The target is a HicA family addiction module toxin from a Bacteroidales bacterium.

Target sequence: MKFKIKINEDTSFSDIRLELENLRAAPVTEIPLNHLRKIIEFLGASEVPASGSSVRFRHHILDDHPYYHGYFQIHKIHKGGDKDQIKKNDYSRILHPTLITIIELLEK

Starting binder: QSIEFIVIRLFFQLAKKISDPGMKKMILNLREHALKHAKESPVIQRLAEGYKERRKLPKEKRKEIIDEMAEVIKNAGEKSAEEILEEFAKKFEQ

Predicted starting complex, target first:
């Protein structure tokens, strides 16, 4: 499956929500990390230093969140270069609900 | 939409406009400052309201506004984040 959302100045939260659901529903085992990075960056997060296979992000809208305290992270599958992946299961359990939470807070 | 999202949209457009790594880092630092202070800074609230109104314009006018903001960043020199954001707010209010 090829993940093809084009993110530009006209991209809406509805467009992002649809892509996030398409990724959750996709019949795949892995999702390209760089595709998720595009979505995460568009939502206003910054990638921050992390160790090993951790990919960590900072988002100010989460600063007062009792669970996130301004940060979230996920483990990557190292493939080298720009080919790193995220396990679909980890996306669905961890990243999807986090990104939905960010959208909800930004929509207020 | 929240002030934070309007700020995020502005800086997303600026970052796409600019390819220089040093300027991209400055844009990121400005965004982080604006997000940190969005709820209490009148300058950032004015900036967000101004950009929100400018987003209603045709795409060419929105591009011109981003080009103007990019020039403010290029010419910032030793200016503080607040000084740069004040210049943005003033340009949106023209």
């Amino acid at each position: 499956m090829k993940f093809k959302i084009k993110i530009n100045e006209d991209t809406s939260f509805s467009d992002i929500r649809l892509e996030l659901e398409n990724l959750r529903a996709a019949p795949v085992t892995e999702i390209p990390l760089n595709h998720l990075r595009k979505i995460i960056e568009f939502l206003g997060a910054s990638e921050v230093p992390a160790s090993g296979s951790s990919v960590r992000f900072r988002h100010h809208i989460l600063d007062d969140h009792p669970y996130y305290h301004g940060y979230f992270q996920i483990h990557k599958i190292h493939k080298g270069g720009d080919k790193d992946q995220i396990k679909k299961n980890d996306y669905s359990r961890i990243l999807h609900p986090t990104l939905i939470t960010i959208i909800e807070l930004l929509e207020k | 939409q929240s002030i934070e999202f309007i700020v995020i949209r502005l800086f997303f457009q600026l970052a796409k406009k600019i390819s220089d790594p040093g300027m991209k880092k400055m844009i990121l630092n400005l965004r982080e400052h604006a997000l940190k202070h969005a709820k209490e800074s009148p300058v950032i609230q004015r900036l967000a309201e101004g950009y929100k109104e400018r987003r209603k314009l045709p795409k060419e006018k929105r591009k011109e506004i981003i080009d103007e903001m990019a020039e403010v960043i290029k010419n910032a020199g030793e200016k503080s984040a607040e000084e740069i954001l004040e210049e943005f707010a003033k340009k949106f209010e023209q």

All the structures and binding effects described here are computed predictions rather than measurements.

## Trial 1: Phe5Leu and Ile8Leu

With Phe5Leu and Ile8Leu in the binder's first helix, predicted binding shows a large gain over the starting design. Position 5 keeps the target's Phe13 and trades Leu106 for Ser12 and Phe42. Position 8 keeps the target's Leu43 and trades Gly44 and Leu106 for Phe13.

The leucines probably fit this hydrophobic patch better, though their individual shares are unknown. The binder's Ser2 loses its hydrogen bonds to the target, while its Arg9 gains one to the backbone of target Asp10. This variant becomes the baseline.

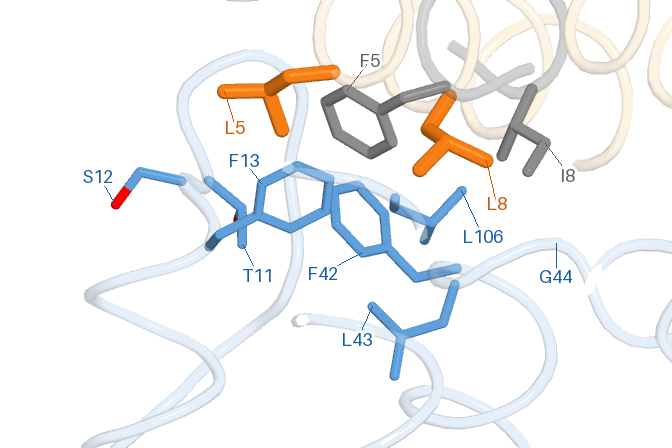
Phe5Leu and Ile8Leu near target Phe13, Phe42 and Leu43, with old side chains gray, new ones orange and target residues blue. The close-ups each come from a single predicted structure, whose polar contacts are dashed; the text counts only contacts that most of the models share.

## Trial 2: Glu4His and Arg62His

Consider Glu4His with Arg62His. Predicted affinity is about level with the baseline. In the first helix, Glu4 only grazes the target's Leu106, whereas His4 rests against it and hydrogen bonds to its backbone. In the fourth helix, His62 gives up arginine's salt bridge to target Glu9. These effects may cancel, and neither mutation is kept.

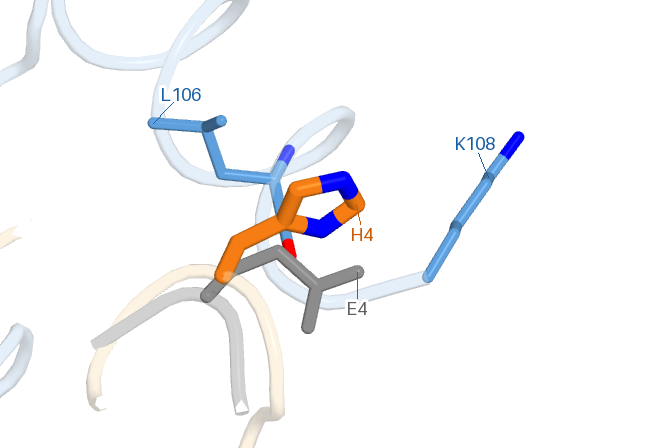
Glu4His beside target Leu106 and Lys108.

## Trial 3: Leu5Phe and Gly22Ala

In silico, the affinity of the Leu5Phe, Gly22Ala variant declines sharply, and no reliable bound arrangement emerges. Gly22, in the second helix, has no consistent target contact, so suspicion falls on replacing Leu5, which nestles against the target's Ser12, Phe13 and Phe42. Phenylalanine does dock in the starting design, but may sit poorly alongside the binder's new Leu8. The baseline stands.

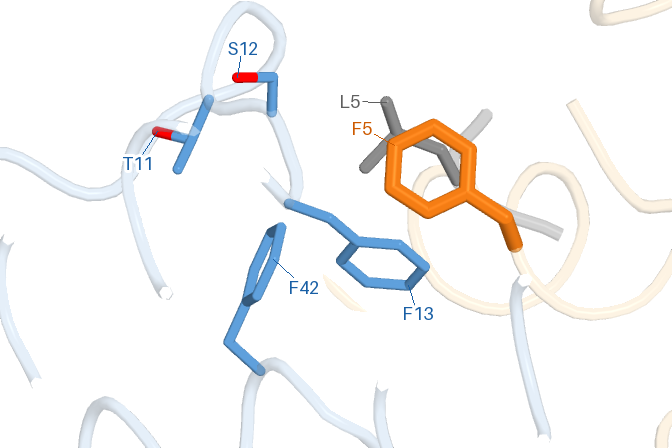
Leu5Phe near target Ser12, Phe13 and Phe42.

## Trial 4: Leu8Met and Arg31Lys

If the binder undergoes Leu8Met and Arg31Lys, its complex is predicted to form much less readily. The variant has no dependable placement and is dropped.

In the baseline, Leu8 touches the target's Phe13 and Leu43, while Arg31, in the second helix, hydrogen bonds to target Ser46 and the backbone of Glu41, Gly44 and Ala45. Lysine's single amino group is unlikely to reproduce that network, though the more flexible methionine could also be responsible.

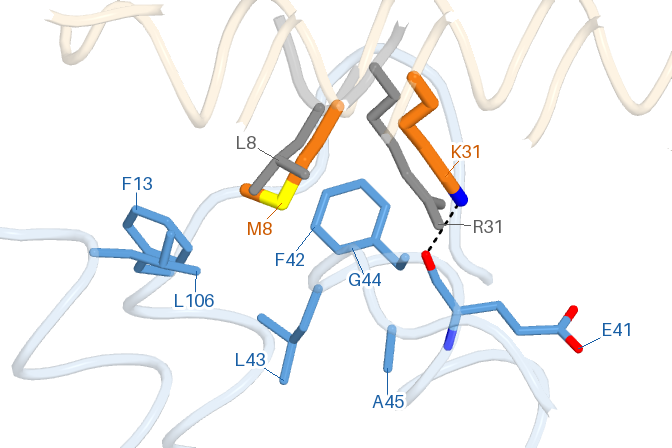
Leu8Met and Arg31Lys near target Phe13, Glu41, Leu43 and Gly44.

## Trial 5: Phe12Tyr and Arg55Lys

For the Phe12Tyr, Arg55Lys variant, the computed result is a gain in binding. In the first helix, Tyr12 preserves the ring's contacts with target Ile7 and Phe42 and adds a hydrogen bond to the Ile7 backbone.

In the third helix, Lys55 retains the salt bridge to target Asp10 but loses the hydrogen bond to the Glu9 backbone. The binder's Arg54 takes over that bond and also pairs with Asp10. Either mutation could supply the gain, and both enter the baseline.

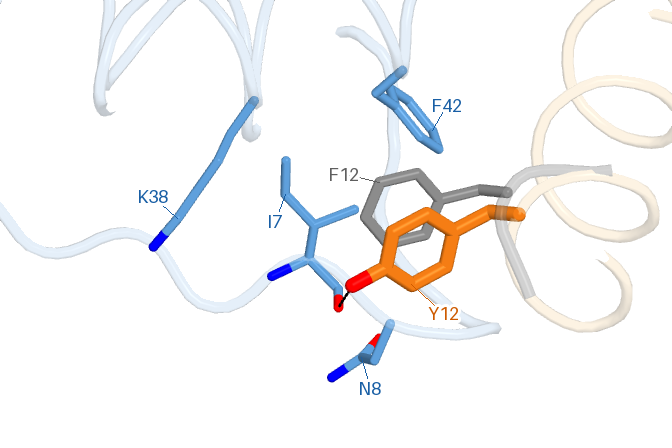
Phe12Tyr beside target Ile7, Asn8 and Phe42.

## Trial 6: Glu4Val and Leu35Val

Take Glu4Val with Leu35Val. Modelled affinity is neither clearly raised nor lowered. Val4 still touches the target's Leu106, and Val35, in the second helix, still touches its His60, suggesting that a small hydrophobic side chain suffices at both sites. The binder loses Tyr12's hydrogen bond and Glu32's salt bridge to target Arg58, without an evident net cost. The baseline is unchanged.

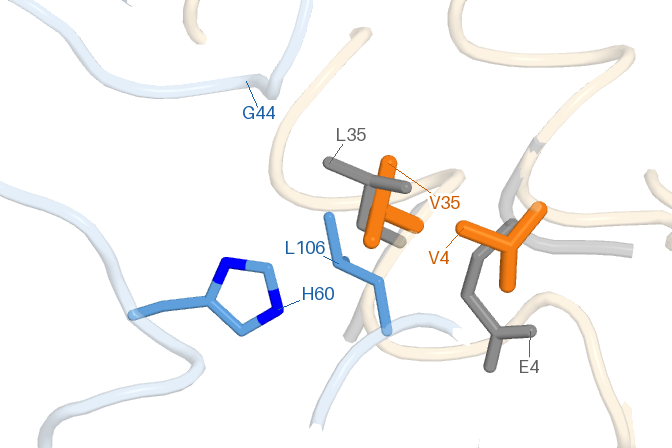
Glu4Val and Leu35Val near target Leu106 and His60.

## Trial 7: Leu8Val and Gln13Asp

With Leu8Val and Gln13Asp, computed affinity falls far below the baseline. The shorter Val8 touches the target's Leu43 and Gly44 but no longer reaches Phe13 or Phe42, and the binder's Leu5 also slips off Phe42. Further along the first helix, Asp13 puts a negative charge near target Glu9, where glutamine was neutral. Poorer packing and repulsion are both plausible causes, and the pair is discarded.

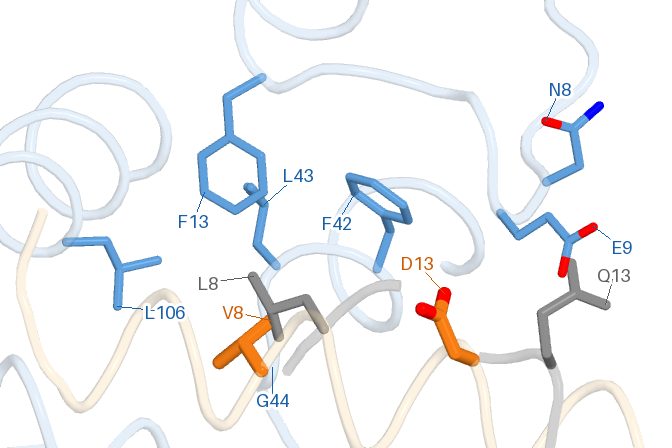
Leu8Val and Gln13Asp near target Glu9, Phe13, Phe42 and Leu43.

## Trial 8: Leu5Phe and Tyr12Lys

Given Leu5Phe and Tyr12Lys, the complex is expected to form far less readily, and no convincing docked structure appears. Both original residues touch the target's Phe42. Phenylalanine adds bulk at position 5, while lysine replaces the ring lying against target Ile7 with a flexible, charged chain. Either could disrupt the fit, and neither is kept.

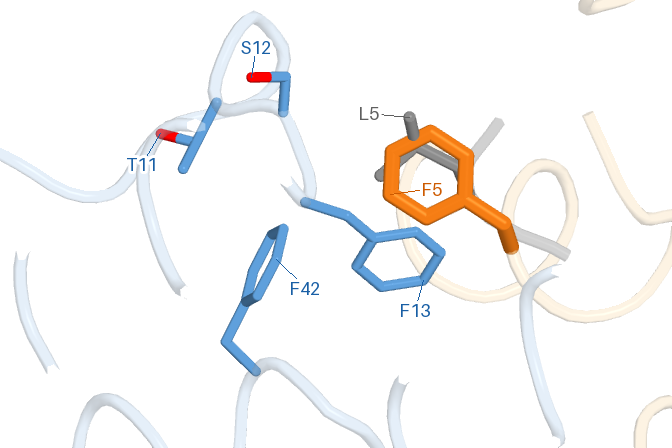
Leu5Phe beside target Thr11, Ser12, Phe13 and Phe42.

## Trial 9: Leu5Tyr and Lys36Glu

The Leu5Tyr, Lys36Glu variant shows a large loss in predicted binding, with its position on the target left uncertain. Tyrosine brings a large ring and a hydroxyl to leucine's site by target Phe13 and Phe42. Lys36Glu reverses the charge of a second-helix residue that leans on target His60. Crowding at position 5 would fit the phenylalanine results, but is not isolated here. The baseline stays.

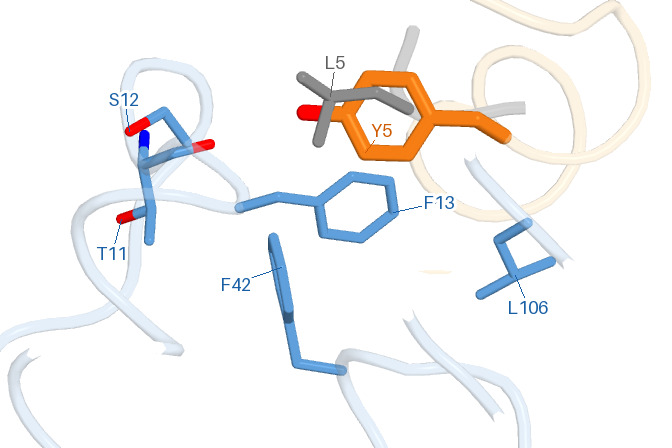
Leu5Tyr near target Ser12, Phe13 and Phe42.

## Trial 10: Arg9Met and Lys39Tyr

Consider Arg9Met with Lys39Tyr. Predicted affinity is greatly lowered. In the first helix, Met9 still touches the target's Glu9 and Phe42, but lacks arginine's hydrogen bonds to the backbone of Asp10 and Thr11, as well as its positive charge beside this acidic loop.

Tyr39, in a binder loop, loses lysine's hydrogen bond to the backbone of target Lys108 and finds no lasting contact. Hydrophobic contact apparently cannot replace these polar links, and the variant is set aside.

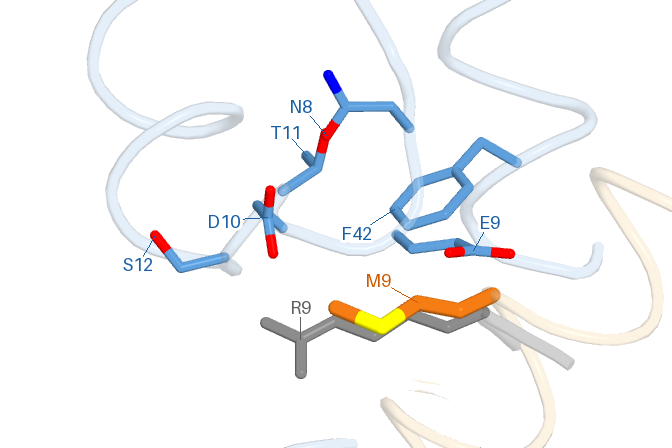
Arg9Met beside target Glu9, Asp10, Thr11 and Phe42.

## Trial 11: Leu8Arg and Tyr12Lys

In silico, Leu8Arg with Tyr12Lys reduces affinity steeply and leaves no trustworthy binding mode. The baseline's Leu8 and Tyr12 together cover the target's Ile7, Phe13, Phe42 and Leu43. Burying positive charges on this oily surface would probably cost them their contact with water and offer little in return. Neither mutation goes forward.

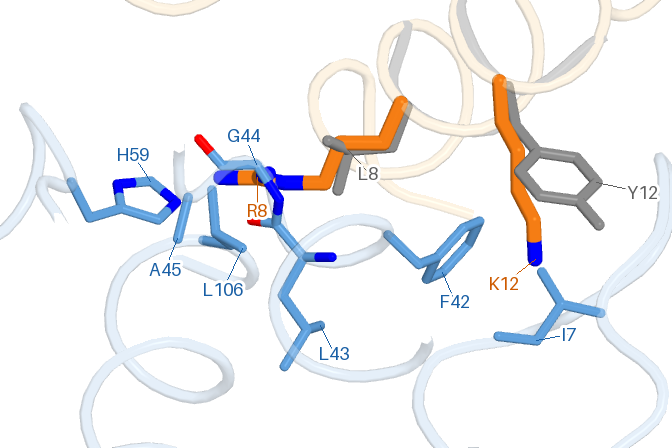
Leu8Arg and Tyr12Lys, laid onto the baseline's pose, near target Ile7, Phe42 and Leu43.

## Trial 12: Arg31Lys and Leu35His

If the binder takes on Arg31Lys and Leu35His, the modelled complex forms much less readily and has no well-defined geometry. Lysine again threatens the hydrogen bonds to target Glu41, Gly44, Ala45 and Ser46, while histidine makes the contact with target His60 more polar. Arg31Lys has now accompanied large losses with different partners, which implicates it without proving the case. The baseline holds.

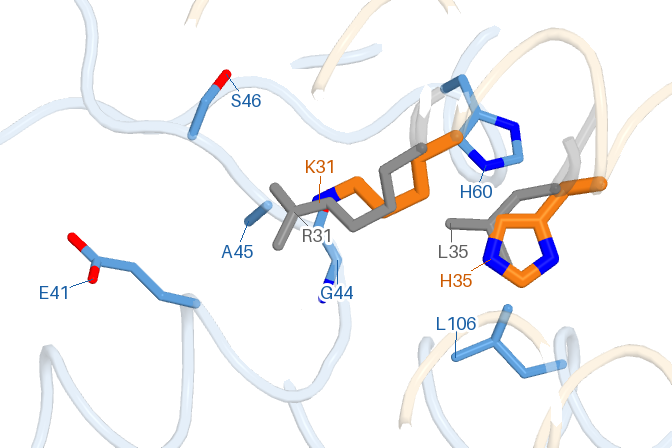
Arg31Lys and Leu35His near target Glu41, Gly44, Ser46 and His60.

## Trial 13: Tyr12His and Leu28Arg

For Tyr12His with Leu28Arg, the predicted result is a gain over the baseline. Like tyrosine, His12 lies against the target's Ile7 and Phe42 and hydrogen bonds to the Ile7 backbone. Arg28, in the second helix, only brushes target Ser46, as leucine did, and the binder's Arg31 loses its bond to the target's Gly44 backbone. These contacts do not explain the improvement. Both mutations join the baseline.

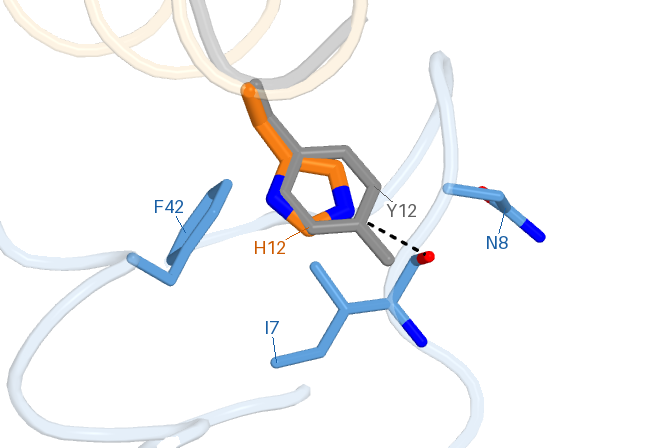
Tyr12His beside target Ile7, Asn8 and Phe42.

## Trial 14: Leu35Glu and Lys55Met

Take Leu35Glu with Lys55Met. Computed affinity drops far below the baseline, and the binder cannot be placed with confidence. Glutamate puts a charge where leucine lay against the target's His60, and neutral methionine cannot form lysine's salt bridge with target Asp10. Either might account for the loss, and both are dropped.

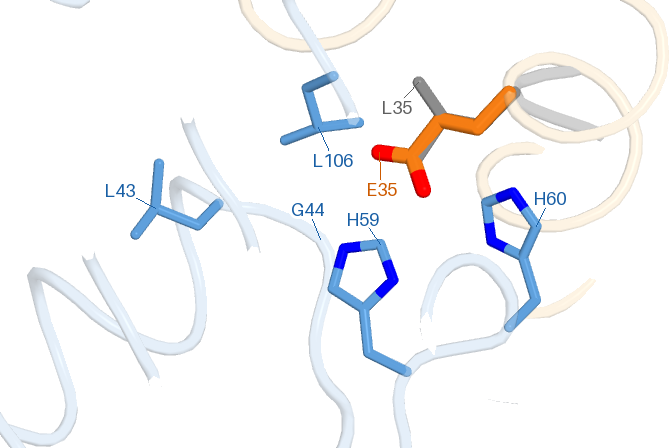
Leu35Glu, laid onto the baseline's pose, near target Gly44, His59 and His60.

## Trial 15: Gln13Lys and Arg28Gln

In silico, the Gln13Lys, Arg28Gln variant's affinity is roughly on par with the baseline. Lys13 makes less contact with the target's Glu9 than glutamine did, and forms no salt bridge despite its opposite charge. Gln28 stays at the fringe of target Ser46, suggesting that arginine is not essential there. The baseline is retained.

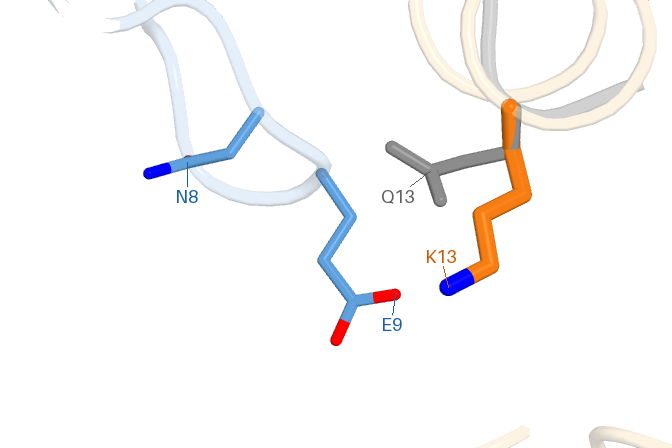
Gln13Lys near target Asn8 and Glu9.

## Trial 16: Leu8Asn and Leu35Phe

With Leu8Asn and Leu35Phe, the complex is predicted to form far less readily, and no credible docking results. Asparagine offers a polar amide to the target's Phe13, Phe42 and Leu43, probably a poor substitute for leucine. Phenylalanine may also be too bulky beside target His60, where both leucine and valine fit. The pair is not kept.

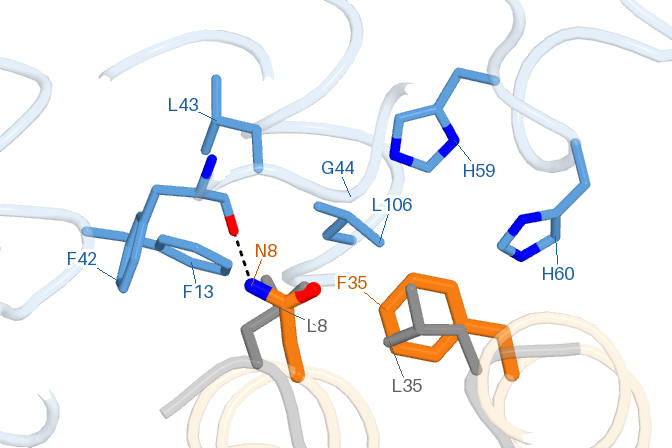
Leu8Asn and Leu35Phe near target Phe13, Phe42, Leu43 and His60.

## Trial 17: Leu5Phe and Arg31Asp

The Leu5Phe, Arg31Asp variant shows a large loss in computed binding, again without a reliable bound structure. The ring returns to leucine's site by target Phe13 and Phe42. Aspartate, short and negative, cannot donate arginine's hydrogen bonds to the backbone of target Glu41 and Ala45. Both changes could contribute, and the baseline stays.

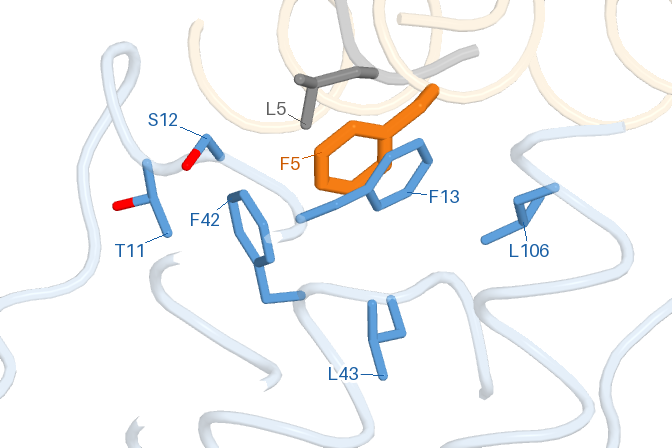
Leu5Phe near target Ser12, Phe13, Phe42 and Leu43.

## What this target wants

The best design comes from trial 13, and differs from the start by Phe5Leu, Ile8Leu, Phe12His, Leu28Arg and Arg55Lys. It is predicted to bind far better, with a confidently modelled interface.

Final binder: QSIELIVLRLFHQLAKKISDPGMKKMIRNLREHALKHAKESPVIQRLAEGYKERKKLPKEKRKEIIDEMAEVIKNAGEKSAEEILEEFAKKFEQ

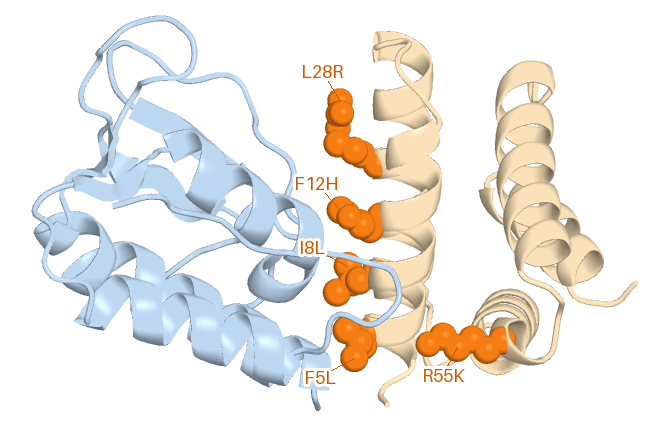
The final complex, with the target pale blue, the binder pale orange and side chains that differ from the start as orange spheres.

The predictions favor leucines at binder positions 5 and 8, covering the target's Phe13, Phe42 and Leu43. At position 12 they favor a ring that can also hydrogen bond, histidine or tyrosine, against target Ile7 and Phe42.

Around this core, they favor keeping the binder's Arg9 for the backbone of target Asp10 and Thr11, and its Arg31 for the stretch from Glu41 to Ser46. Positive side chains at binder positions 54 and 55 complement the target's Glu9 and Asp10. The binder's Leu35, for which valine can stand in, meets target His60 alongside Glu32 and Lys36, and Glu32 also pairs with target Arg58. Binder positions 4, 28 and 62 appear more forgiving.

The predictions argue against aromatic rings at binder position 5, departures from leucine at 8, lysine at 12, negative charge at 13, replacing Arg9 or Arg31, and bulky or polar residues at 35. Since every trial changes two residues, these single-position preferences remain inferences, firmest where a loss recurs with different partners.